Side chains at the interface of a minibinder and a DUF190 protein

The surface this binder covers is a stretch of β-strands and adjoining loops on a DUF190 domain-containing protein from Acidianus. Leucines and isoleucines lie there among serines, with lysines and glutamates nearby. The binder, a helical protein of 65 residues, meets them with its second and third helices.

The target sequence: MFSVKLLVLEDPGRLRDVFYSIEGILANICKPIRLGASYICSVSKNTLISAYLSGNLKNFQLIIEIESEDAEELTTTLDRIINELKSKGIHITLFNTSTTSL

The starting binder: MTKEELLDKLADEYAEELSKSHSKNHVRMFYRVVDKVKELALPEMETAEEVREAAKEIYEIFKNN

Co-folded model of the target and the binder:
Amino acid sequence: MFSVKLLVLEDPGRLRDVFYSIEGILANICKPIRLGASYICSVSKNTLISAYLSGNLKNFQLIIEIESEDAEELTTTLDRIINELKSKGIHITLFNTSTTSL
Amino acid sequence: MTKEELLDKLADEYAEELSKSHSKNHVRMFYRVVDKVKELALPEMETAEEVREAAKEIYEIFKNN
């Protein structure tokens, strides 16, 4: 299992708008389910995307996570998401979480 | 019955149905989506109807795509 987390680097006042635009971004890749403050989207039998709001009023964050059993699929999916976010002017960074899998 | 117990029961029923027409890898990904829903969304659900609707929506995505 391979995973990557992206952190959205936008002002707190923009995060709500970015969150709502994520449905359209994911729709180009998979069919997202929106449940509360999260999107969940199965890209394939191997790859899952989730996007969620996390934190409190002072440390509010929007996180996009990609999980895959296939490293090549992870990279391809990551590139697609990064390109879609960049096309909408949304800034991101890799969020290094030391989760051990594989 | 708790929300988690209800979701697990529904997931097992839907997984059995999916297994009739879909591969084991497909069913495994279905369960992974259910686990993510438990982590991210289930705590905010208040009623059994919400849990049933969420489980059905997950199933339909896997069944139809």
């Amino acid at each position: 299992m391979f995973s990557v987390k992206l952190l959205v680097l936008e002002d707190p006042g923009r995060l709500r708008d970015v969150f709502y635009s994520i449905e359209g971004i994911l729709a180009n890749i998979c069919k997202p389910i929106r449940l509360g403050a999260s999107y969940i989207c199965s890209v394939s039998k191997n790859t899952l995307i989730s996007a969620y709001l996390s934190g409190n009023l002072k440390n509010f964050q929007l996180i996009i996570e990609i999980e895959s059993e296939d490293a090549e699929e992870l990279t391809t999916t990551l590139d697609r998401i990064i390109n879609e976010l960049k096309s909408k002017g949304i800034h991101i960074t890799l969020f290094n979480t030391s989760t051990t899998s594989l | 019955m708790t929300k988690e117990e209800l979701l697990d029961k529904l997931a097992d029923e839907y997984a059995e149905e999916l297994s009739k027409s879909h591969s084991k890898n497909h069913v495994r990904m279905f369960y992974r989506v259910v686990d993510k829903v438990k982590e991210l969304a289930l705590p905010e659900m208040e009623t059994a109807e919400e849990v049933r609707e969420a489980a059905k929506e997950i199933y339909e995505i896997f069944k139809n795509n």

Every structure and every verdict on binding here is computed, and none has been checked by experiment. Each candidate is compared with the parent sequence, meaning the best design so far.

Q: Binder M29, in helix 2, rests against target K45, N46 and T47. What would you expect M29→D to do to the strength of binding, if anything?

A: Probably weaken it. The candidate cannot be placed reliably on the target, so there are no new contacts to read. A short, charged aspartate is presumably a poor stand-in for a long, nonpolar methionine.

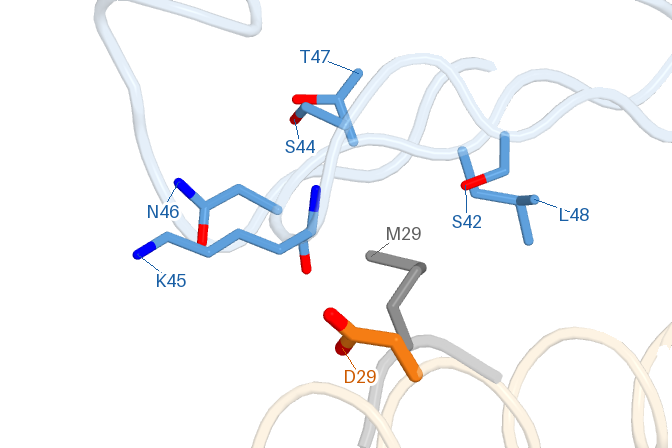
M29→D near target K45, N46 and T47, with the old side chain gray, the new one orange and target residues blue. Throughout, dashed lines are the polar contacts of just the one model drawn; a bond that most other predictions lack is treated as absent in the text.

Q: Binder I61, in helix 3, touches target I33. Should we worry that I61→V might wreck predicted binding?

A: No, it is predicted to enhance it greatly, and this candidate becomes the parent sequence. Valine keeps target I33 and adds K31, while binder R32 gains a hydrogen bond to the backbone of target N46. Trimming one carbon may let the helices settle more snugly.

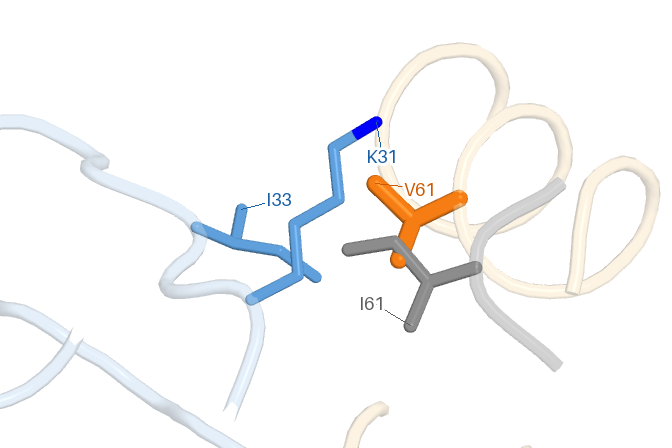
I61→V beside target K31 and I33.

Q: Binder L7, in helix 1, has no consistent contact with the target. We need a binder at least as good as the parent sequence. Does L7→Y clear that bar?

A: No, it is predicted to fall short. Tyrosine finds no lasting partner on the target either, so the contacts do not explain the loss.

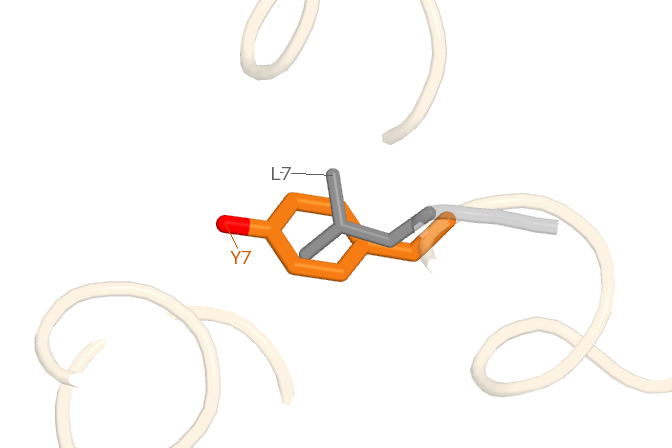
L7→Y, with no target residue near enough to show.

Q: Binder L40, in helix 2, lies against target S38, I40 and Y52. What effect on binding would you expect from L40→Y?

A: A large predicted weakening. The tyrosine retains only target Y52. Farther along the helix, binder H26 replaces N25 and M29 against target K45, and binder R32 loses its hydrogen bond. The ring seems to disturb how the whole helix sits.

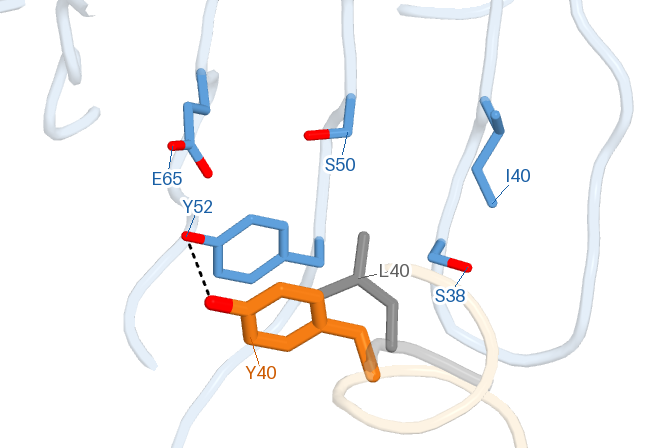
L40→Y among target S38, I40, S50 and Y52.

Q: Binder V37, in helix 2, meets target L35 and I40. Is there reason to fear V37→F?

A: Yes, binding is predicted to worsen. Phenylalanine keeps target L35 but loses I40, and binder I58 takes over from A54 against that leucine. Even between hydrophobic partners, there may be too little room for a ring.

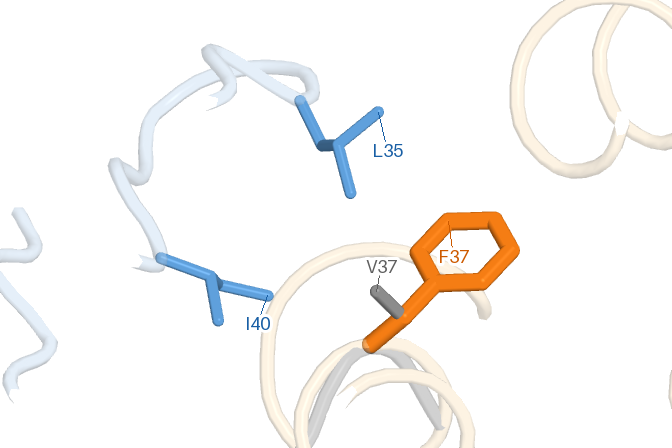
V37→F beside target L35 and I40.

Q: Binder R32, in helix 2, touches target M1 and hydrogen-bonds to the backbone of target N46. Does R32→V measure up to the parent sequence?

A: No, it is predicted to fall far short, and no dependable bound arrangement emerges. Valine has neither arginine's reach nor a side-chain hydrogen-bond donor, and both probably matter at this loop.

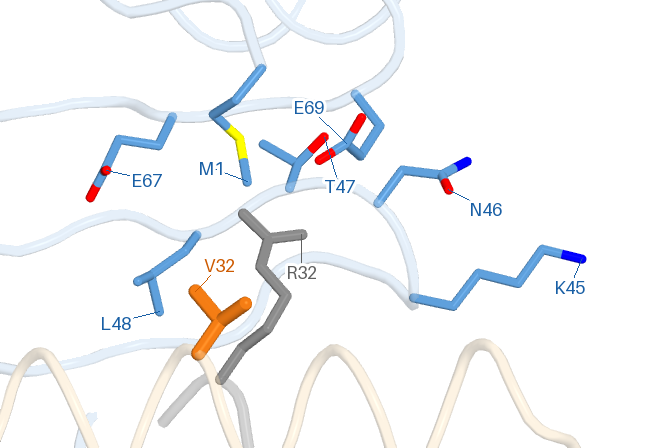
R32→V near target M1, N46, E67 and E69.

Q: Binder A54, in helix 3, sits against target L35. How would you expect A54→V to affect binding?

A: It probably weakens it a great deal. Valine still touches target L35, but binder R28 loses a salt bridge to target E69, and binder R32 loses its hydrogen bond. A little added bulk here may pry apart polar contacts elsewhere.

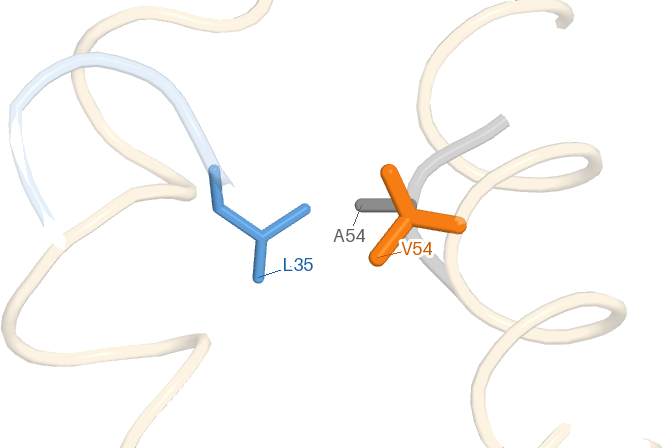
A54→V beside target L35.

Q: Binder K36, in helix 2, runs across target I40, L48 and S50 and forms salt bridges with E65 and E67. Should K36→L worry us?

A: Yes, binding is predicted to worsen sharply, and the binder's position becomes uncertain. Lysine offers a greasy stem and a positive tip. Leucine can imitate only the stem, which presumably leaves the target glutamates without their partner.

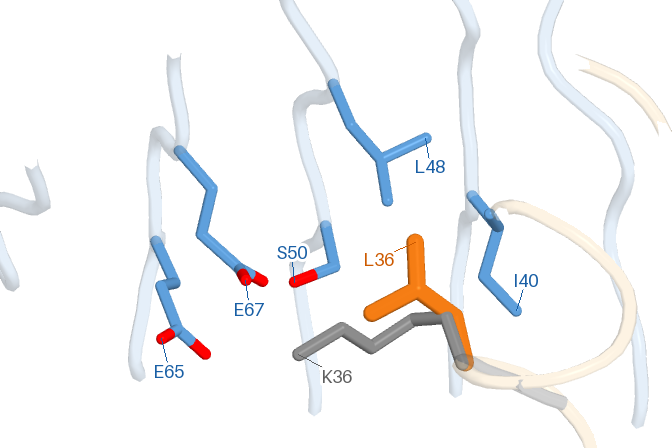
K36→L, overlaid on the parent sequence's pose, with target I40, L48, S50, E65 and E67.

Q: Return to binder R32, with its hold on target M1 and the N46 backbone. Is R32→P at least as good as the parent sequence?

A: No, its predicted binding is much poorer. Proline only grazes target L48. Binder M29 gains that leucine, but binder N25 and R28 let go of target K45 and E69, respectively. Proline cannot donate the hydrogen bond and may also distort the helix.

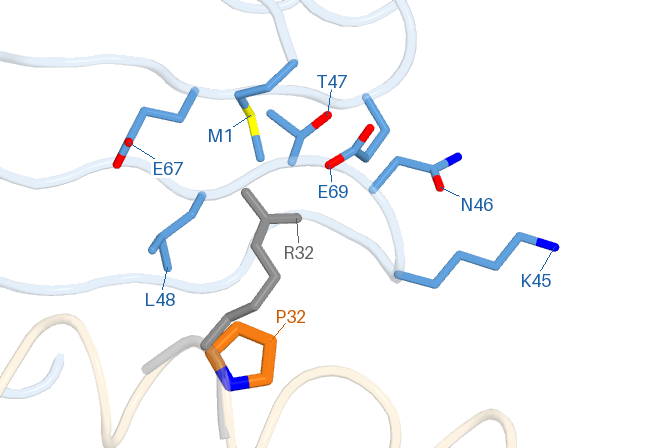
R32→P near target M1, N46, L48 and E69.

Q: Suppose the same arginine, next to target M1 and N46, gives way to another positive residue. What do you expect R32→K to do to binding?

A: Probably weaken it. Lysine forms a salt bridge with target E69 but gives up the M1 contact and the bond to N46. Charge alone apparently cannot replace arginine's broad, hydrogen-bonding guanidinium group.

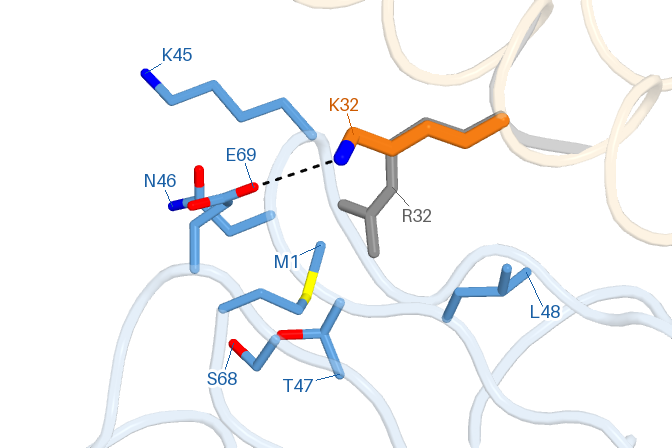
R32→K near target M1, N46 and E69.

Q: Binder L40 spans target S38, I40 and Y52. Should we be uneasy about L40→F?

A: Yes, a large loss of binding is predicted. Phenylalanine holds only target Y52, and the binder shifts, pulling its N25 and M29 off target K45 and breaking its R32 hydrogen bond. Since tyrosine behaves similarly, the likely trouble is the ring itself, with or without a hydroxyl.

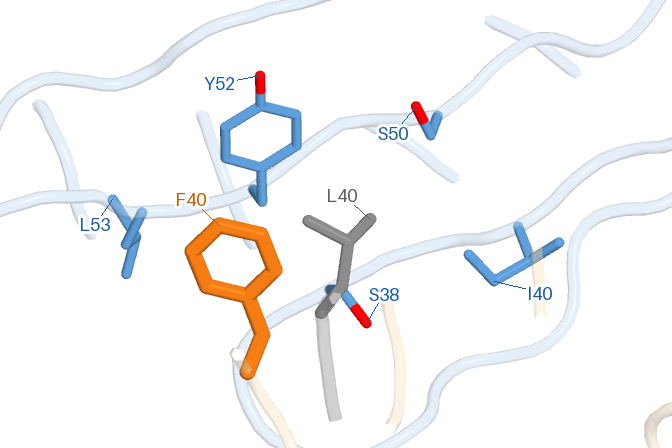
L40→F among target S38, I40, Y52 and L53.

Q: Binder A41, in helix 2, touches target L35. Does A41→Y reach the standard of the parent sequence?

A: No, it is predicted to miss by a wide margin. Tyrosine contacts target L35 and G36, and binder M29 gains target L48, but binder A54 parts from target L35. The large side chain may act as a wedge where alanine allows a close approach.

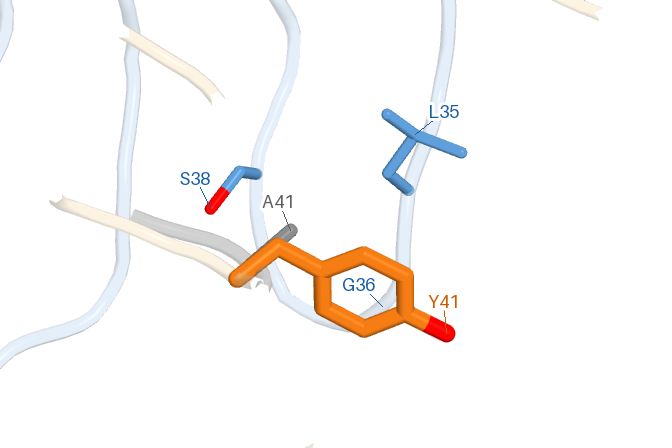
A41→Y beside target L35, G36 and S38.

Q: Binder N25, in helix 2, leans on target K45. What, if anything, would you expect N25→G to do to binding?

A: Probably strengthen it, so the substitution joins I61→V in the parent sequence. Glycine scarcely brushes target K45, but binder M29 now reaches target T47 and L48, and binder R32 adds a salt bridge to target E69. Removing the side chain may let its neighbours draw closer to the loop.

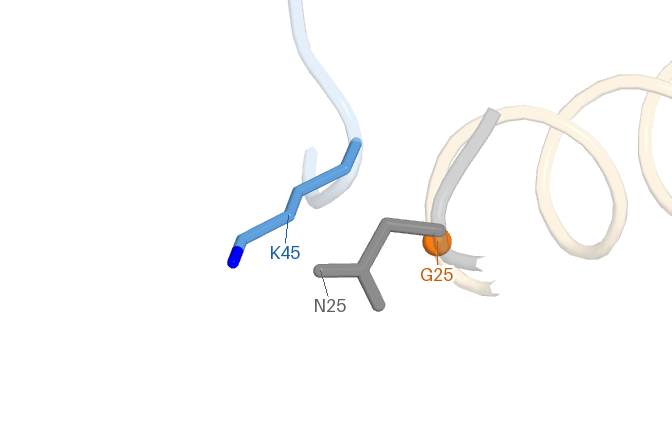
N25→G beside target K45.

Q: Binder M29 now nestles among target S42, K45, N46, T47 and L48. Might M29→N spoil the interface?

A: Yes, predicted binding drops steeply. Asparagine keeps only target K45. Binder R32 gains a hydrogen bond to that residue's backbone, but binder E39 comes close to the similarly charged target E65. As with aspartate, a short polar group seems unable to fill methionine's place.

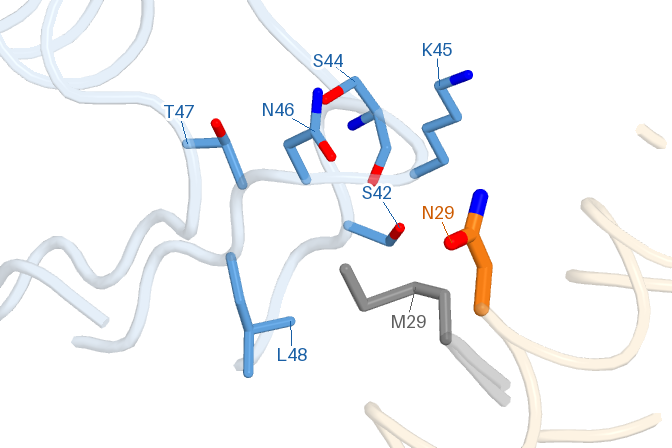
M29→N among target S42, K45, N46, T47 and L48.

Q: Binder V37 still contacts target L35 and I40. Does V37→A clear the bar set by the parent sequence?

A: Yes, it is predicted to surpass it, and the substitution is carried forward. Alanine only skims those two residues, and binder A54 loses target L35, so the contacts alone do not explain the gain. Taken with the phenylalanine result, it suggests that space here is tight.

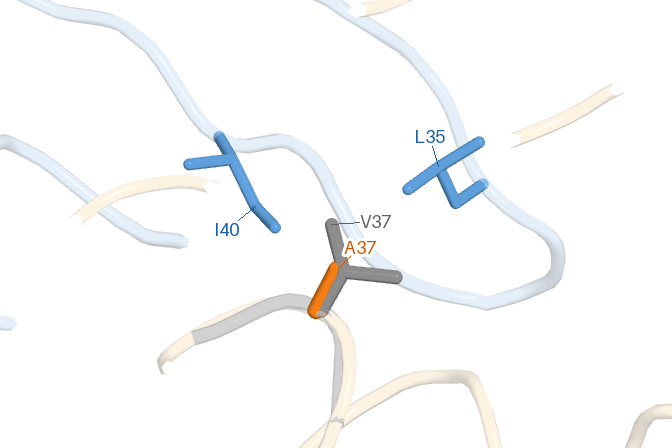
V37→A beside target L35 and I40.

Q: Binder K36 continues to cross target I40, L48 and S50 and pair with E65 and E67. What change in binding would you expect from K36→M?

A: Probably a severe weakening. Methionine keeps target I40 and S50 but forms no salt bridges. Binder R32 turns to target E67, abandoning M1, N46 and E69. With leucine also faring badly, the positive charge looks like the missing ingredient.

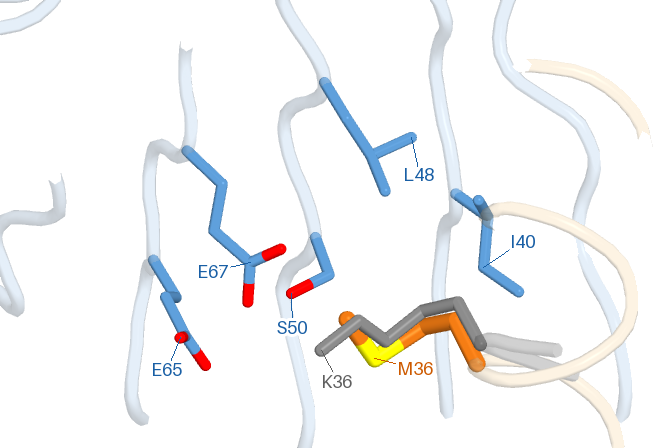
K36→M among target I40, L48, S50, E65 and E67.

Q: Binder V33, in helix 2, rests on target I40. Is V33→F cause for concern?

A: Yes, binding is predicted to be far worse. The ring reaches target I33, I40, C41 and L48, and binder L40 gains target I40, yet binder V61 loses target K31. Wider contact need not mean a better fit, and the bulk may be lifting helix 3.

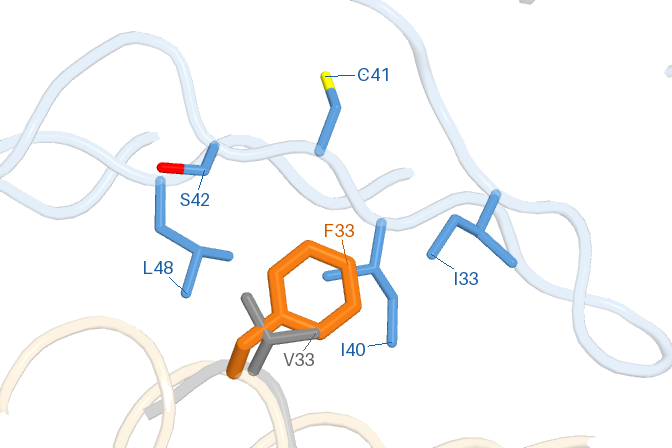
V33→F among target I33, I40, C41 and L48.

Q: Binder I58, in helix 3, lies against target I33. Can I58→F match or beat the parent sequence?

A: No, it is predicted to trail far behind. Phenylalanine keeps target I33 and adds L35, so the contacts offer no clear explanation. The ring may simply fit poorly where the helices meet the strand.

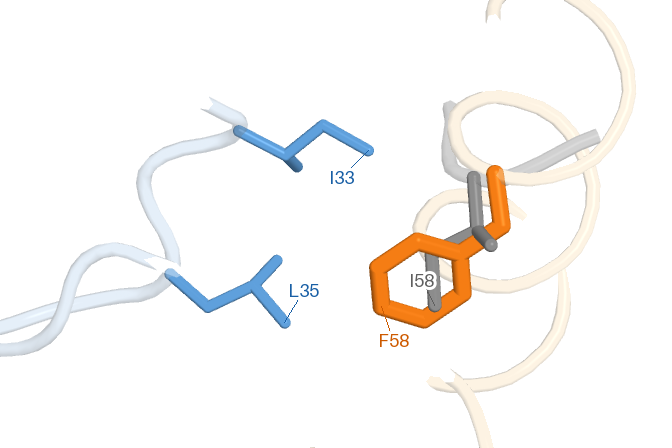
I58→F beside target I33 and L35.

Q: Binder R32 now combines its contact with target M1, its bond to the N46 backbone and a salt bridge to E69. What would you expect R32→I to do to binding?

A: Probably weaken it. Isoleucine makes only glancing contact with target L48, which binder M29 now loses. Like the other replacements here, it seems unable to supply arginine's combination of reach and hydrogen bonding.

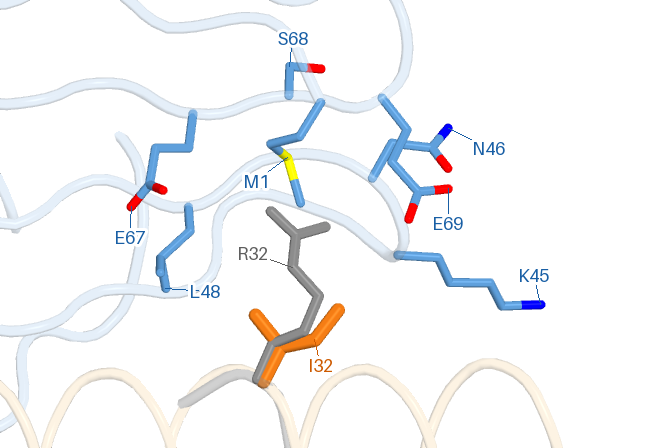
R32→I near target M1, N46, L48 and E69.

The best design overall is N25→G/V37→A/I61→V. Its predicted binding is far better than that of the starting binder, and its interface is modelled with confidence.

Its sequence: MTKEELLDKLADEYAEELSKSHSKGHVRMFYRVVDKAKELALPEMETAEEVREAAKEIYEVFKNN

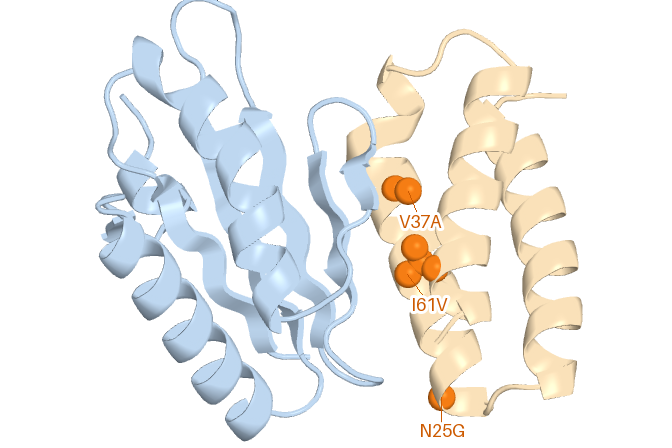
The whole final complex, with the target pale blue, the binder pale orange and the side chains changed by N25→G/V37→A/I61→V as orange spheres.

What this target wants, according to the predictions, begins with three long side chains on the binder's helix 2. Methionine is favored at 29, where it spreads over target S42 and the stretch from K45 to L48. Arginine is favored at 32, where it reaches target M1, the N46 backbone and E69, and even lysine is a step down. Lysine is favored at 36, with its stem across target I40, L48 and S50 and its charge paired with E65 and E67.

Around these, the predictions favor modest aliphatic residues: binder V33 against target I40, binder L40 against target S38 and Y52, binder A41 against target L35, and binder I58 and V61, alongside E57, against target I33. They prefer the smallest option tried at binder positions 25, 37, 54 and 61, namely glycine, alanine, alanine and valine. They argue against short polar residues at binder position 29, against removing the charge at 32 or 36, and against aromatic rings at 33, 37, 40, 41 and 58, even where a ring touches more of the target.